# Side-chain replacements in a minibinder against a DUF1902 protein

The target was a DUF1902 domain-containing protein from Devosiaceae, of which the sequence used may represent one domain. Its binding site comprised a helical face, neighbouring strand residues and a glutamate-rich stretch consisting largely of loop.

Target sequence: MSHFRTFTGDEPAGTIIVRLVSGEDGPRAFIRQVSDPSDEAEESIEQSEQLAVEEALALARNKAANIEGGAEIVIDLGPEAEWDERWGRLA

The starting binder was a helical protein of 92 residues: SRGFRERLERLRRELMSTRDPEAYERILRRVLEVLEEMGEWAIREGDEESLREARKRLKIQAWLFEDVSPEVAERARRLLARVRERLRRIRQ

In silico complex, binder last:
């Protein structure tokens, strides 16, 4: 079972953030990765690139697995977005 | 029609179900191959819908390959730039 934690707004560089929003055809997700403030001024994934939630979570999990030492995946629930327990445990 | 969407959807389902890192990389490389075919076709034909899908997916592929193969990530970024330029000409 996948485990995720809630976005706190102050995440270290390398953290993968999956933001859930309520879309017109159901829940959608965006992926971004926190940039190192010393080296990166621009996020590499644009907010306009919406994905299905399950796809976003799978991509995030696989990206984290390929990072040396791993990376934390955190969930940023938008105002009207709801977590679905089928996606895993959200703490 | 070349059925690109169906080919990509099948690969995405495989990607979501795999847990083996080597299998995962092989699937990602196959996705990039399909995106290259689709992107080249979309650039040639000026198909806006396919160009937008290619833009979206190539950004994701470049990001994923950064930690696997920087050379492949750069390959994806070069095609992404061409897709973006083609979209800009359509949308003027």
């Amino acid at each position: 079972m996948s485990h995720f934690r809630t976005f706190t707004g102050d995440e270290p560089a390398g953290t993968i953030i999956v933001r859930l929003v309520s879309g017109e055809d159901g829940p959608r997700a965006f992926i971004r990765q926190v940039s190192d403030p010393s080296d990166e001024a621009e996020e590499s994934i644009e907010q306009s690139e919406q994905l299905a939630v399950e796809e976003a979570l799978a991509l995030a999990r696989n990206k984290a697995a390929n990072i040396e030492g791993g990376a934390e995946i955190v969930i940023d629930l938008g105002p009207e977005a709801e977590w679905d327990e089928r996606w895993g445990r959200l703490a | 029609s070349r059925g690109f969407r169906e080919r990509l959807e099948r690969l995405r389902r495989e990607l979501m179900s795999t847990r083996d890192p080597e299998a995962y990389e092989r699937i990602l490389r196959r996705v990039l191959e399909v995106l290259e075919e689709m992107g080249e076709w979309a650039i040639r034909e000026g198909d806006e819908e396919s160009l937008r899908e290619a833009r979206k997916r190539l950004k994701i592929q470049a990001w994923l390959f950064e930690d696997v193969s920087p050379e492949v990530a750069e390959r994806a970024r070069r095609l992404l730039a061409r897709v973006r330029e083609r979209l800009r000409r359509i949308r003027q």

Each mutant was made from the best design so far, termed the incumbent, and replacements always refer to the binder. All structures, and all judgments of whether binding rose, fell or held, were computed rather than measured.

## Helices 1 and 3 along the target's helical face

As a variant of the starting design, K59->R/I60->R was predicted to be a much weaker binder. In helix 3, K59 had lain at the edge of target E46 and E49, and I60 had grazed target L51 and L59. The mutant could not be placed reliably. A charge beside two leucines was plausibly unfavourable, although the replacements were not separated.

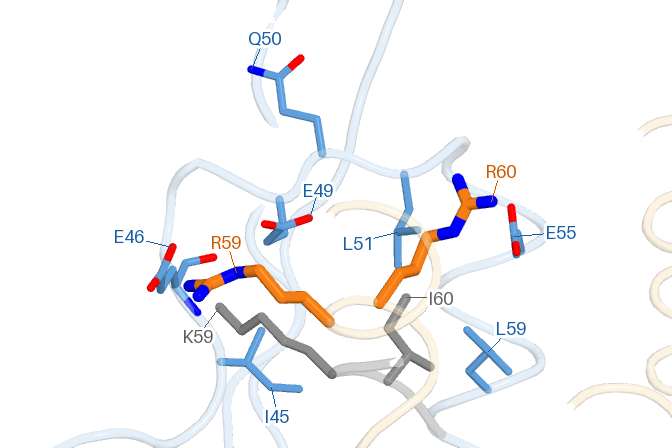
K59->R/I60->R overlaid on the earlier pose near target E46, E49, L51 and L59, with old side chains gray, new ones orange and target residues blue. Dashes in these pictures mark polar contacts in a single prediction; a bond that most other predictions lack is treated as absent in the text.

The R12->K/R19->T form was predicted to grip the target less tightly. R12 in helix 1 had formed a salt bridge with target E55, whereas loop residue R19 had no steady partner. No dependable pose emerged. Lysine may have substituted poorly for arginine's broad guanidinium group, but an effect of T19 could not be excluded.

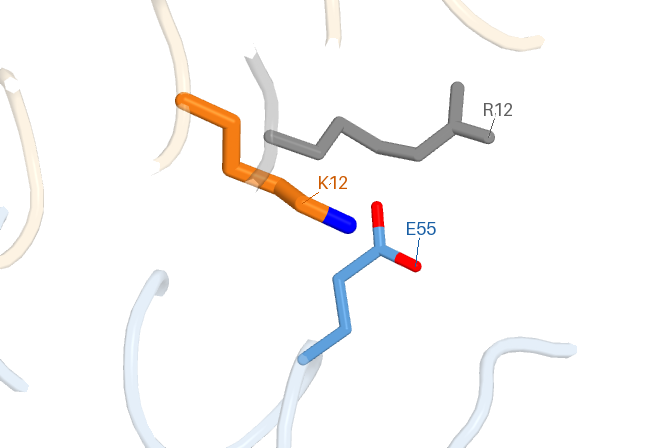
R12->K beside target E55.

For R2->P/E9->R/R57->K/W63->S, the computed change in binding was a large decrease. W63 in helix 3 had rested against target I16, I31, Q33 and K63, hydrogen bonding to Q33 and the K63 backbone. The other three positions had made little or no contact. Removing the large ring was the likeliest cause, though the mutant's placement was too uncertain to confirm this.

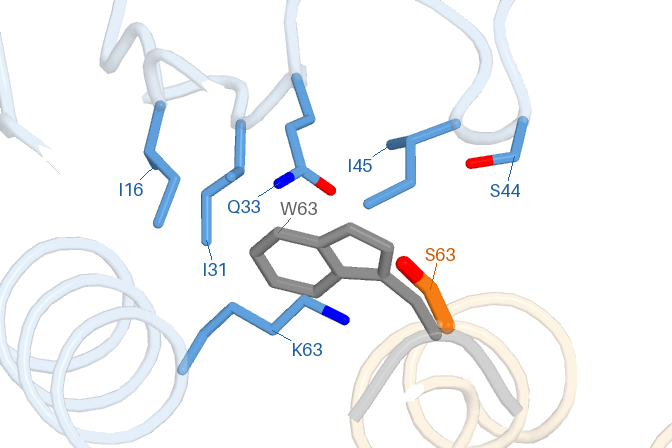
W63->S overlaid on the earlier pose, with target I16, I31, Q33 and K63.

Introducing L15->I/V31->I greatly increased the predicted affinity, and this mutant became the incumbent. L15 in helix 1 had brushed target N62, but neither I15 nor I31, in helix 2, contacted the target steadily. Instead, binder I60 gained packing against target L59, and binder D67 against target I67. The pair may have acted indirectly, by adjusting how the binder's helices fitted together.

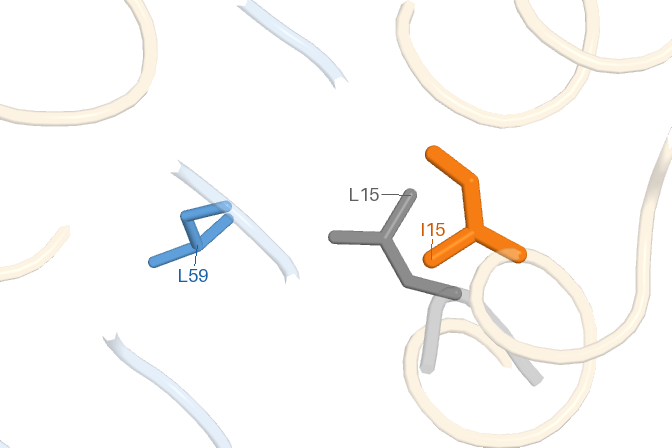
L15->I near target L59.

## The leucine patch and the acidic loop

Relative to the incumbent, Y24->K/R55->T/K59->G/I60->M was modelled as a much weaker binder. Position 24 in helix 2 lost its packing against target N62 and N66, position 55 its salt bridge to target E49, and position 59 its packing against target Q47. The pose shifted, with M60 reaching target I31 and L59 and binder R12 and R57 pairing with target E49. These gains apparently fell short, and glycine may also have destabilized helix 3.

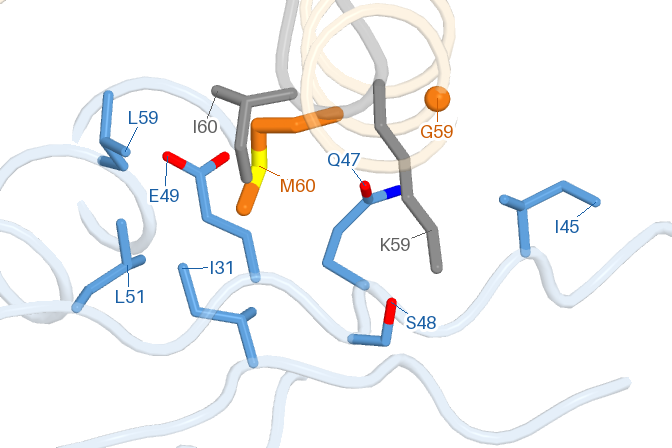
I60->M and K59->G with target I31, I45, Q47, S48 and L59.

The R57->K/I60->L form was expected to grip more tightly and was carried forward. In a shifted pose, the salt bridge from position 57 moved from target E55 to E49, and position 60 left target S48 and L59 for L51. Binder R12 added a bridge to target E49 and binder I15 met target L59, although binder R55 lost its bridge. The two replacements seemed to seat the binder better around the target's leucines.

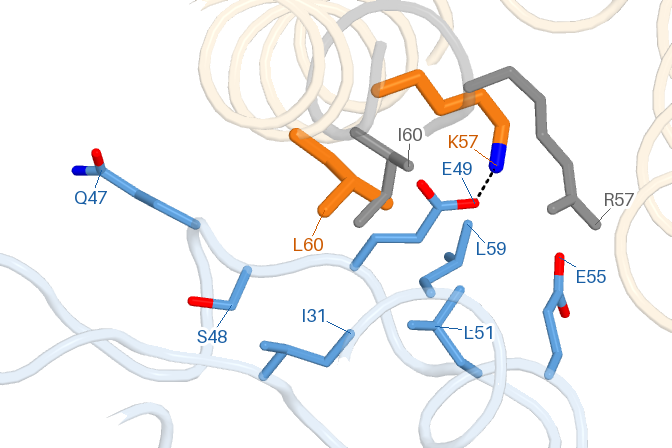
I60->L and R57->K with target E49, L51, E55 and L59.

With K59->P/L60->N, predicted binding fell sharply. P59, like the lysine, made only marginal contact, and N60 merely skimmed target L51, where leucine had packed. Binder R12, I15 and K56 also lost packing. Proline probably distorted helix 3, while a polar amide was a poor match for the leucine patch.

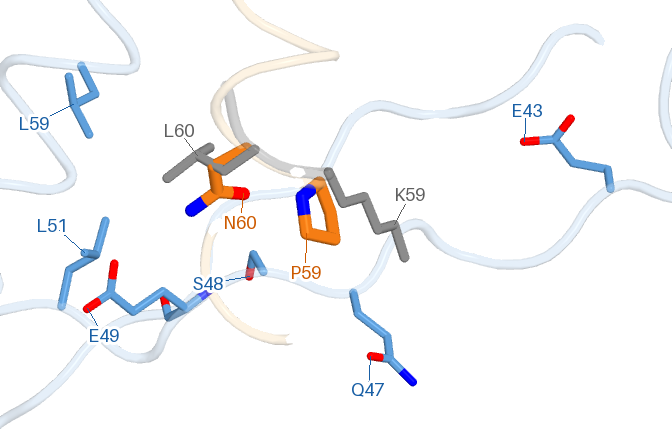
L60->N and K59->P with target Q47, S48, E49 and L51.

## The central contacts and their charged borders

Introducing R12->K/L64->K greatly decreased the computed affinity. R12 had bridged target E49 and E55, and L64 in helix 3 had lain against target L59. No reliable complex was obtained. Lysine presumably spanned two carboxylates less readily at position 12 and brought charge onto a nonpolar surface at position 64.

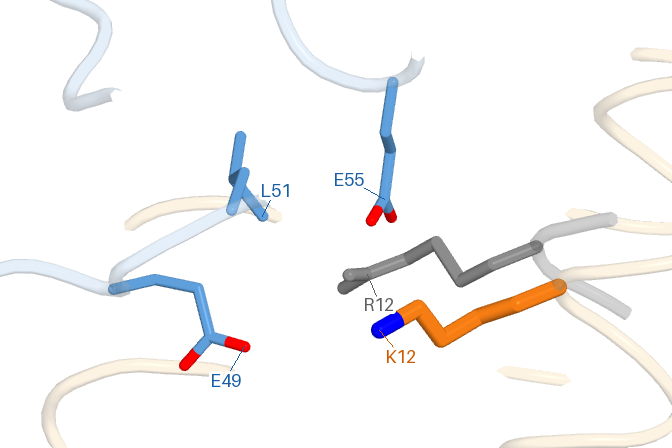
R12->K with target E49, L51 and E55.

As a variant of the incumbent, T18->W/D67->Q was predicted to bind far more weakly. Loop residue T18 had only grazed target R61, whereas D67 in helix 3 had paired with target K63 and packed against target N66 and I67. The mutant's pose was unresolved. Loss of the negative charge, added bulk in the loop, or both could have been responsible.

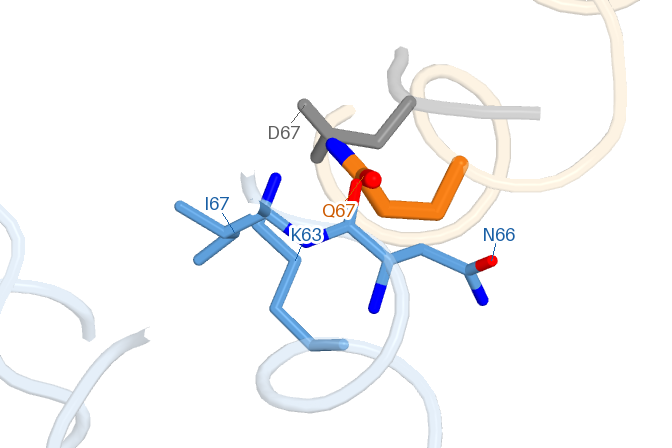
D67->Q with target K63, N66 and I67.

The T18->V/I31->V/K57->R/L60->I form was modelled to hold the target less tightly. Neither valine made steady contact, but the pose shifted: R57 returned from target E49 to E55, I60 scarcely reached target L51, and binder R12 lost its bridge to target E49. This reversal supported the earlier preference for K57 and L60 together, although position 31 had also reverted.

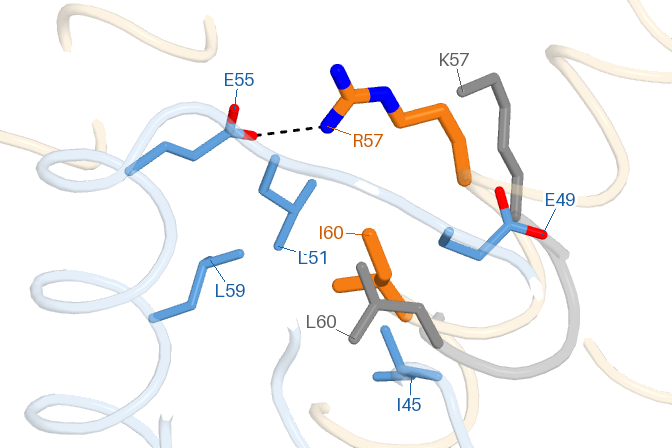
L60->I and K57->R with target E49, L51, E55 and L59.

The computed effect of K56->F/E66->D was a large loss of binding. In helix 3, K56 had run along target Q47, S48 and E49, whereas F56 lay against target E49 and L51. D66 failed to keep the salt bridge to target K63. A flexible cation probably suited the polar loop better than a ring, and aspartate appeared too short at position 66.

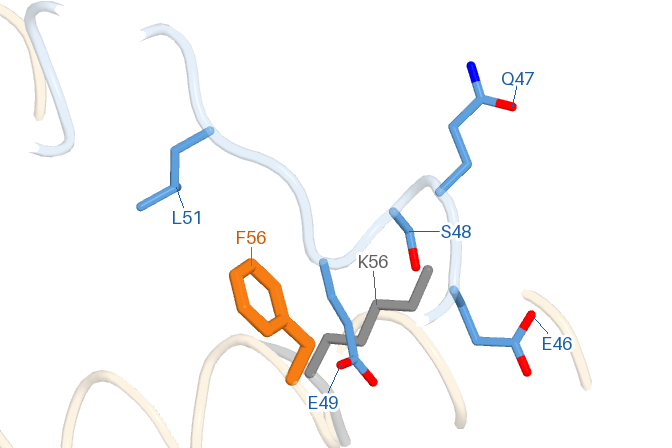
K56->F with target Q47, S48, E49 and L51.

Introducing F4->W/R52->E/S69->N/V72->G increased the predicted affinity and gave a new incumbent. None of the new side chains touched the target steadily, and position 52 in helix 3 gave up a salt bridge to target E46. Elsewhere, binder M16 gained packing against target A58, binder R55 a hydrogen bond to the target Q47 backbone, and binder R84 a bridge to target E43. The benefit seemed indirect and could not be assigned to one replacement.

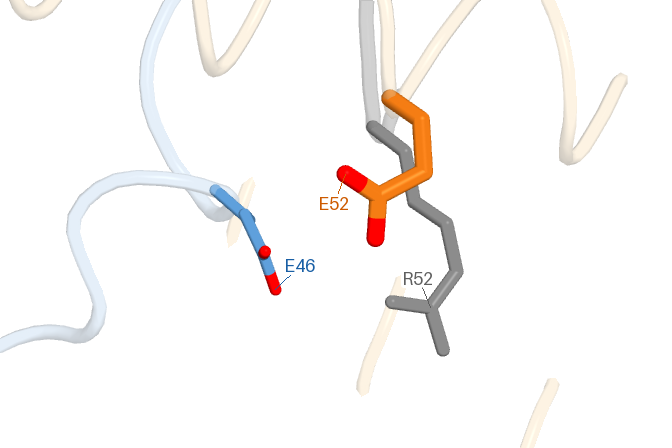
R52->E near target E46.

Against this incumbent, I15->R/Y24->D/L60->M/E66->D was a weaker binder in the model. R15 exchanged packing against target L59 for a hydrogen bond to target N62, which D24 now hardly reached. D66 again lost the bridge to target K63. Because M60 kept contact with target L51, the other replacements offered the more plausible explanation.

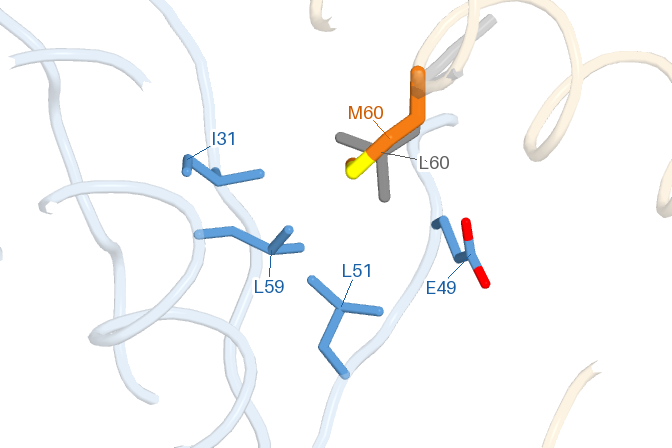
L60->M with target I31, E49, L51 and L59.

The R12->K/R55->K/L60->F/L64->T form was predicted to grip much less tightly. K12 lost the bridges to target E49 and E55, K55 lost the bond to the target Q47 backbone, and T64 retained little contact with target L59. F60 left target L51 for I31, I45, S48 and L59, but this broader packing apparently could not offset the losses.

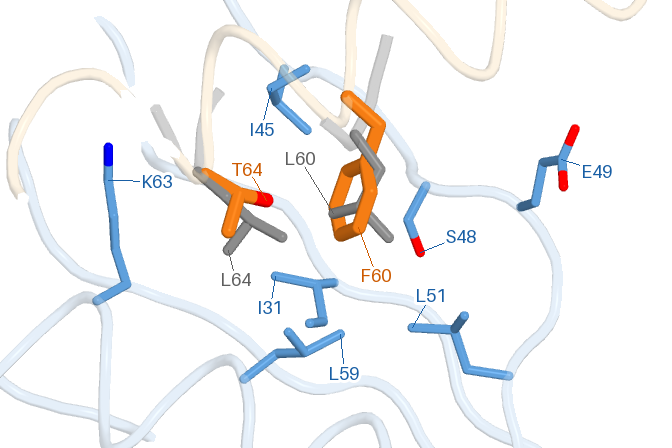
L60->F and L64->T with target I31, I45, S48, L51 and L59.

## The strand surface and the flanks of the site

For K57->R/W63->F, computed binding was essentially unchanged, and the incumbent was retained. R57 kept the bridge to target E49, this time with L60 present in the binder. F63 lost contact with target I16 and the hydrogen bond to target Q33, yet packed against target I31, R32, Q33 and K63. Contacts along the acidic loop were both gained and lost. A smaller aromatic ring therefore appeared adequate in this setting.

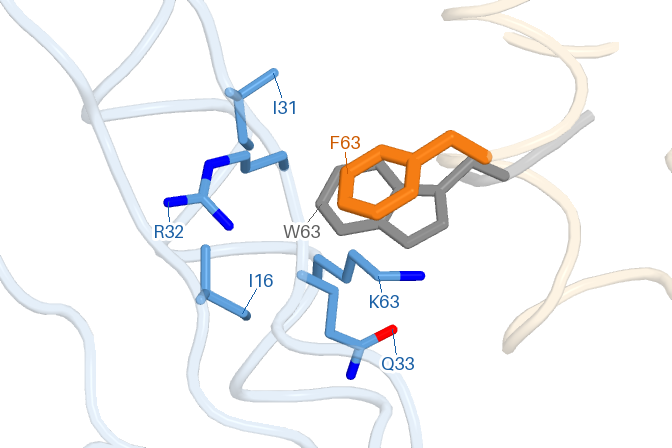
W63->F with target I16, I31, R32, Q33 and K63.

Introducing R55->S/K59->R left the predicted affinity about the same, and the pair was not kept. S55 gave up the hydrogen bond to the target Q47 backbone, but R59 formed one while preserving the salt bridge to target E43. An arginine one helical turn away seemed able to take over the role.

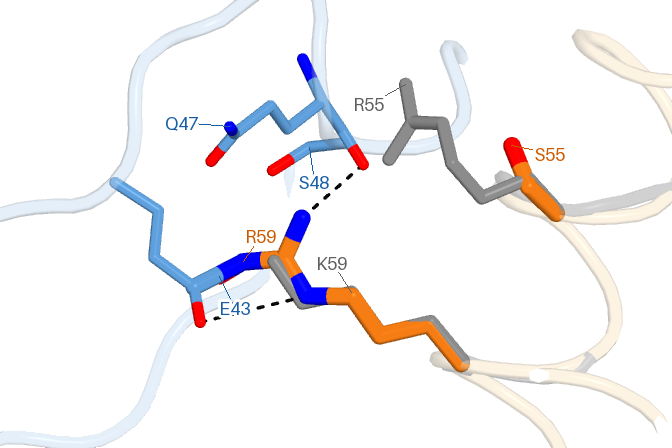
K59->R and R55->S with target E43, Q47 and S48.

Compared with the incumbent, R12->Q/L60->V was expected to be a much weaker binder. Q12 hydrogen bonded to target E55 but could not replace the salt bridges to target E49 and E55, and the shorter V60 no longer packed against target L51. Lost charge and lost reach may both have contributed.

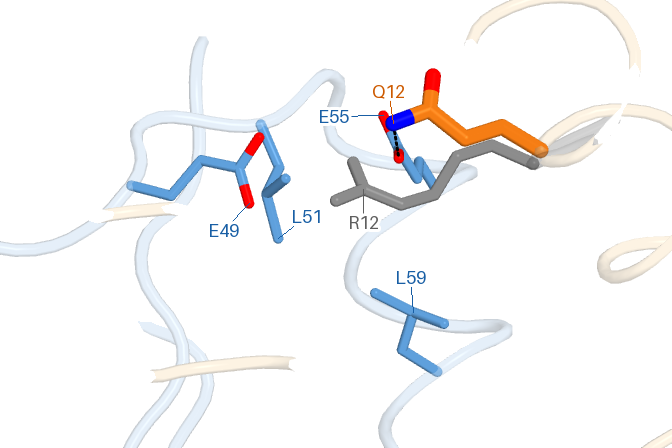
R12->Q with target E49, L51, E55 and L59.

The Q61->T/D67->E form was predicted to grip more tightly and became the incumbent. Position 61 in helix 3 had no steady contact before or after. E67 kept the bridge to target K63 and the contacts with target N66 and I67, and added packing against that lysine. Binder R55 and R84 gained bridges to target E46, while binder K59 lost its bridge to target E43. Glutamate's extra length may have helped, but it was not tested alone.

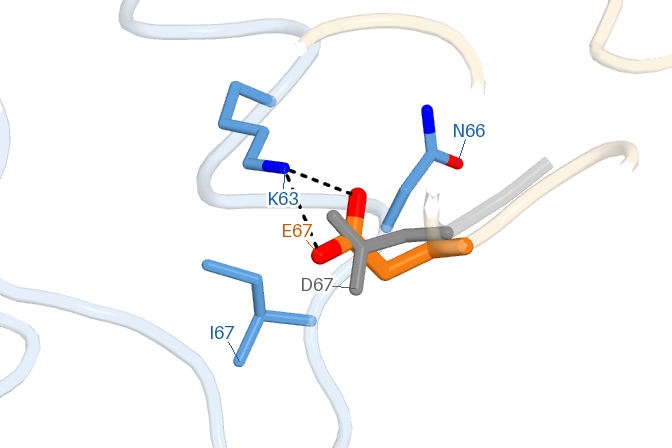
D67->E with target K63, N66 and I67.

With T18->V/G39->S/F65->L/E67->D, modelled binding showed no clear change, so the incumbent stood. V18 only skirted target R61 and N62, and positions 39 and 65 remained without steady partners. D67 matched the contacts of E67, suggesting that either acid could serve and that length alone might not explain the preceding gain.

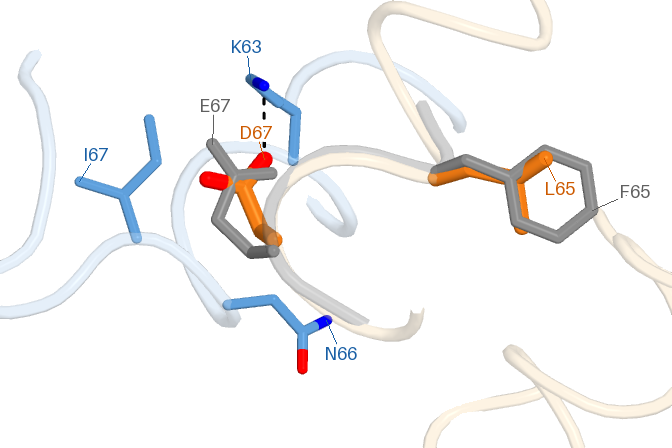
E67->D and F65->L with target K63, N66 and I67.

## The interface as a whole

The best design carried F4->W/L15->I/V31->I/R52->E/R57->K/I60->L/Q61->T/D67->E/S69->N/V72->G. It was predicted to bind far better than the starting design, and its interface was modelled with confidence.

Final sequence: SRGWRERLERLRREIMSTRDPEAYERILRRILEVLEEMGEWAIREGDEESLEEARKKLKLTAWLFEEVNPEGAERARRLLARVRERLRRIRQ

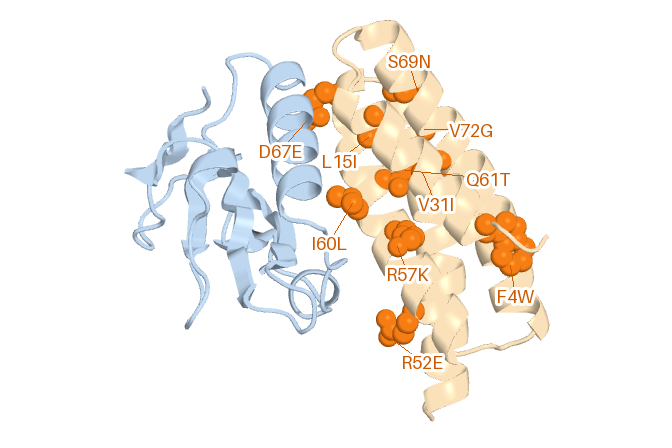
The final complex, with the target pale blue, the binder pale orange and side chains that differ from the start as orange spheres.

The predictions favoured a nonpolar centre on binder helix 3: leucine at position 60 against target L51, leucine at 64 against target L59, and tryptophan or phenylalanine at 63 over target I31, Q33 and K63. Binder M16 and Y24 extended this surface to target A58 and N62.

Around that centre, they favoured complementary charge. Binder R12 paired with target E49 and E55, and basic residues at binder positions 55, 56, 57, 59 and 84 faced the target's acidic stretch from E43 to E49. Target K63 was best met by glutamate at binder position 66 and either acid at 67.

The predictions disfavoured mutants with lysine or glutamine at 12, polar or small residues at 60, 63 or 64, phenylalanine at 56, glycine or proline at 59, a charge at 24, aspartate at 66 or glutamine at 67. Because every mutant combined replacements, these preferences for individual positions remained inferences.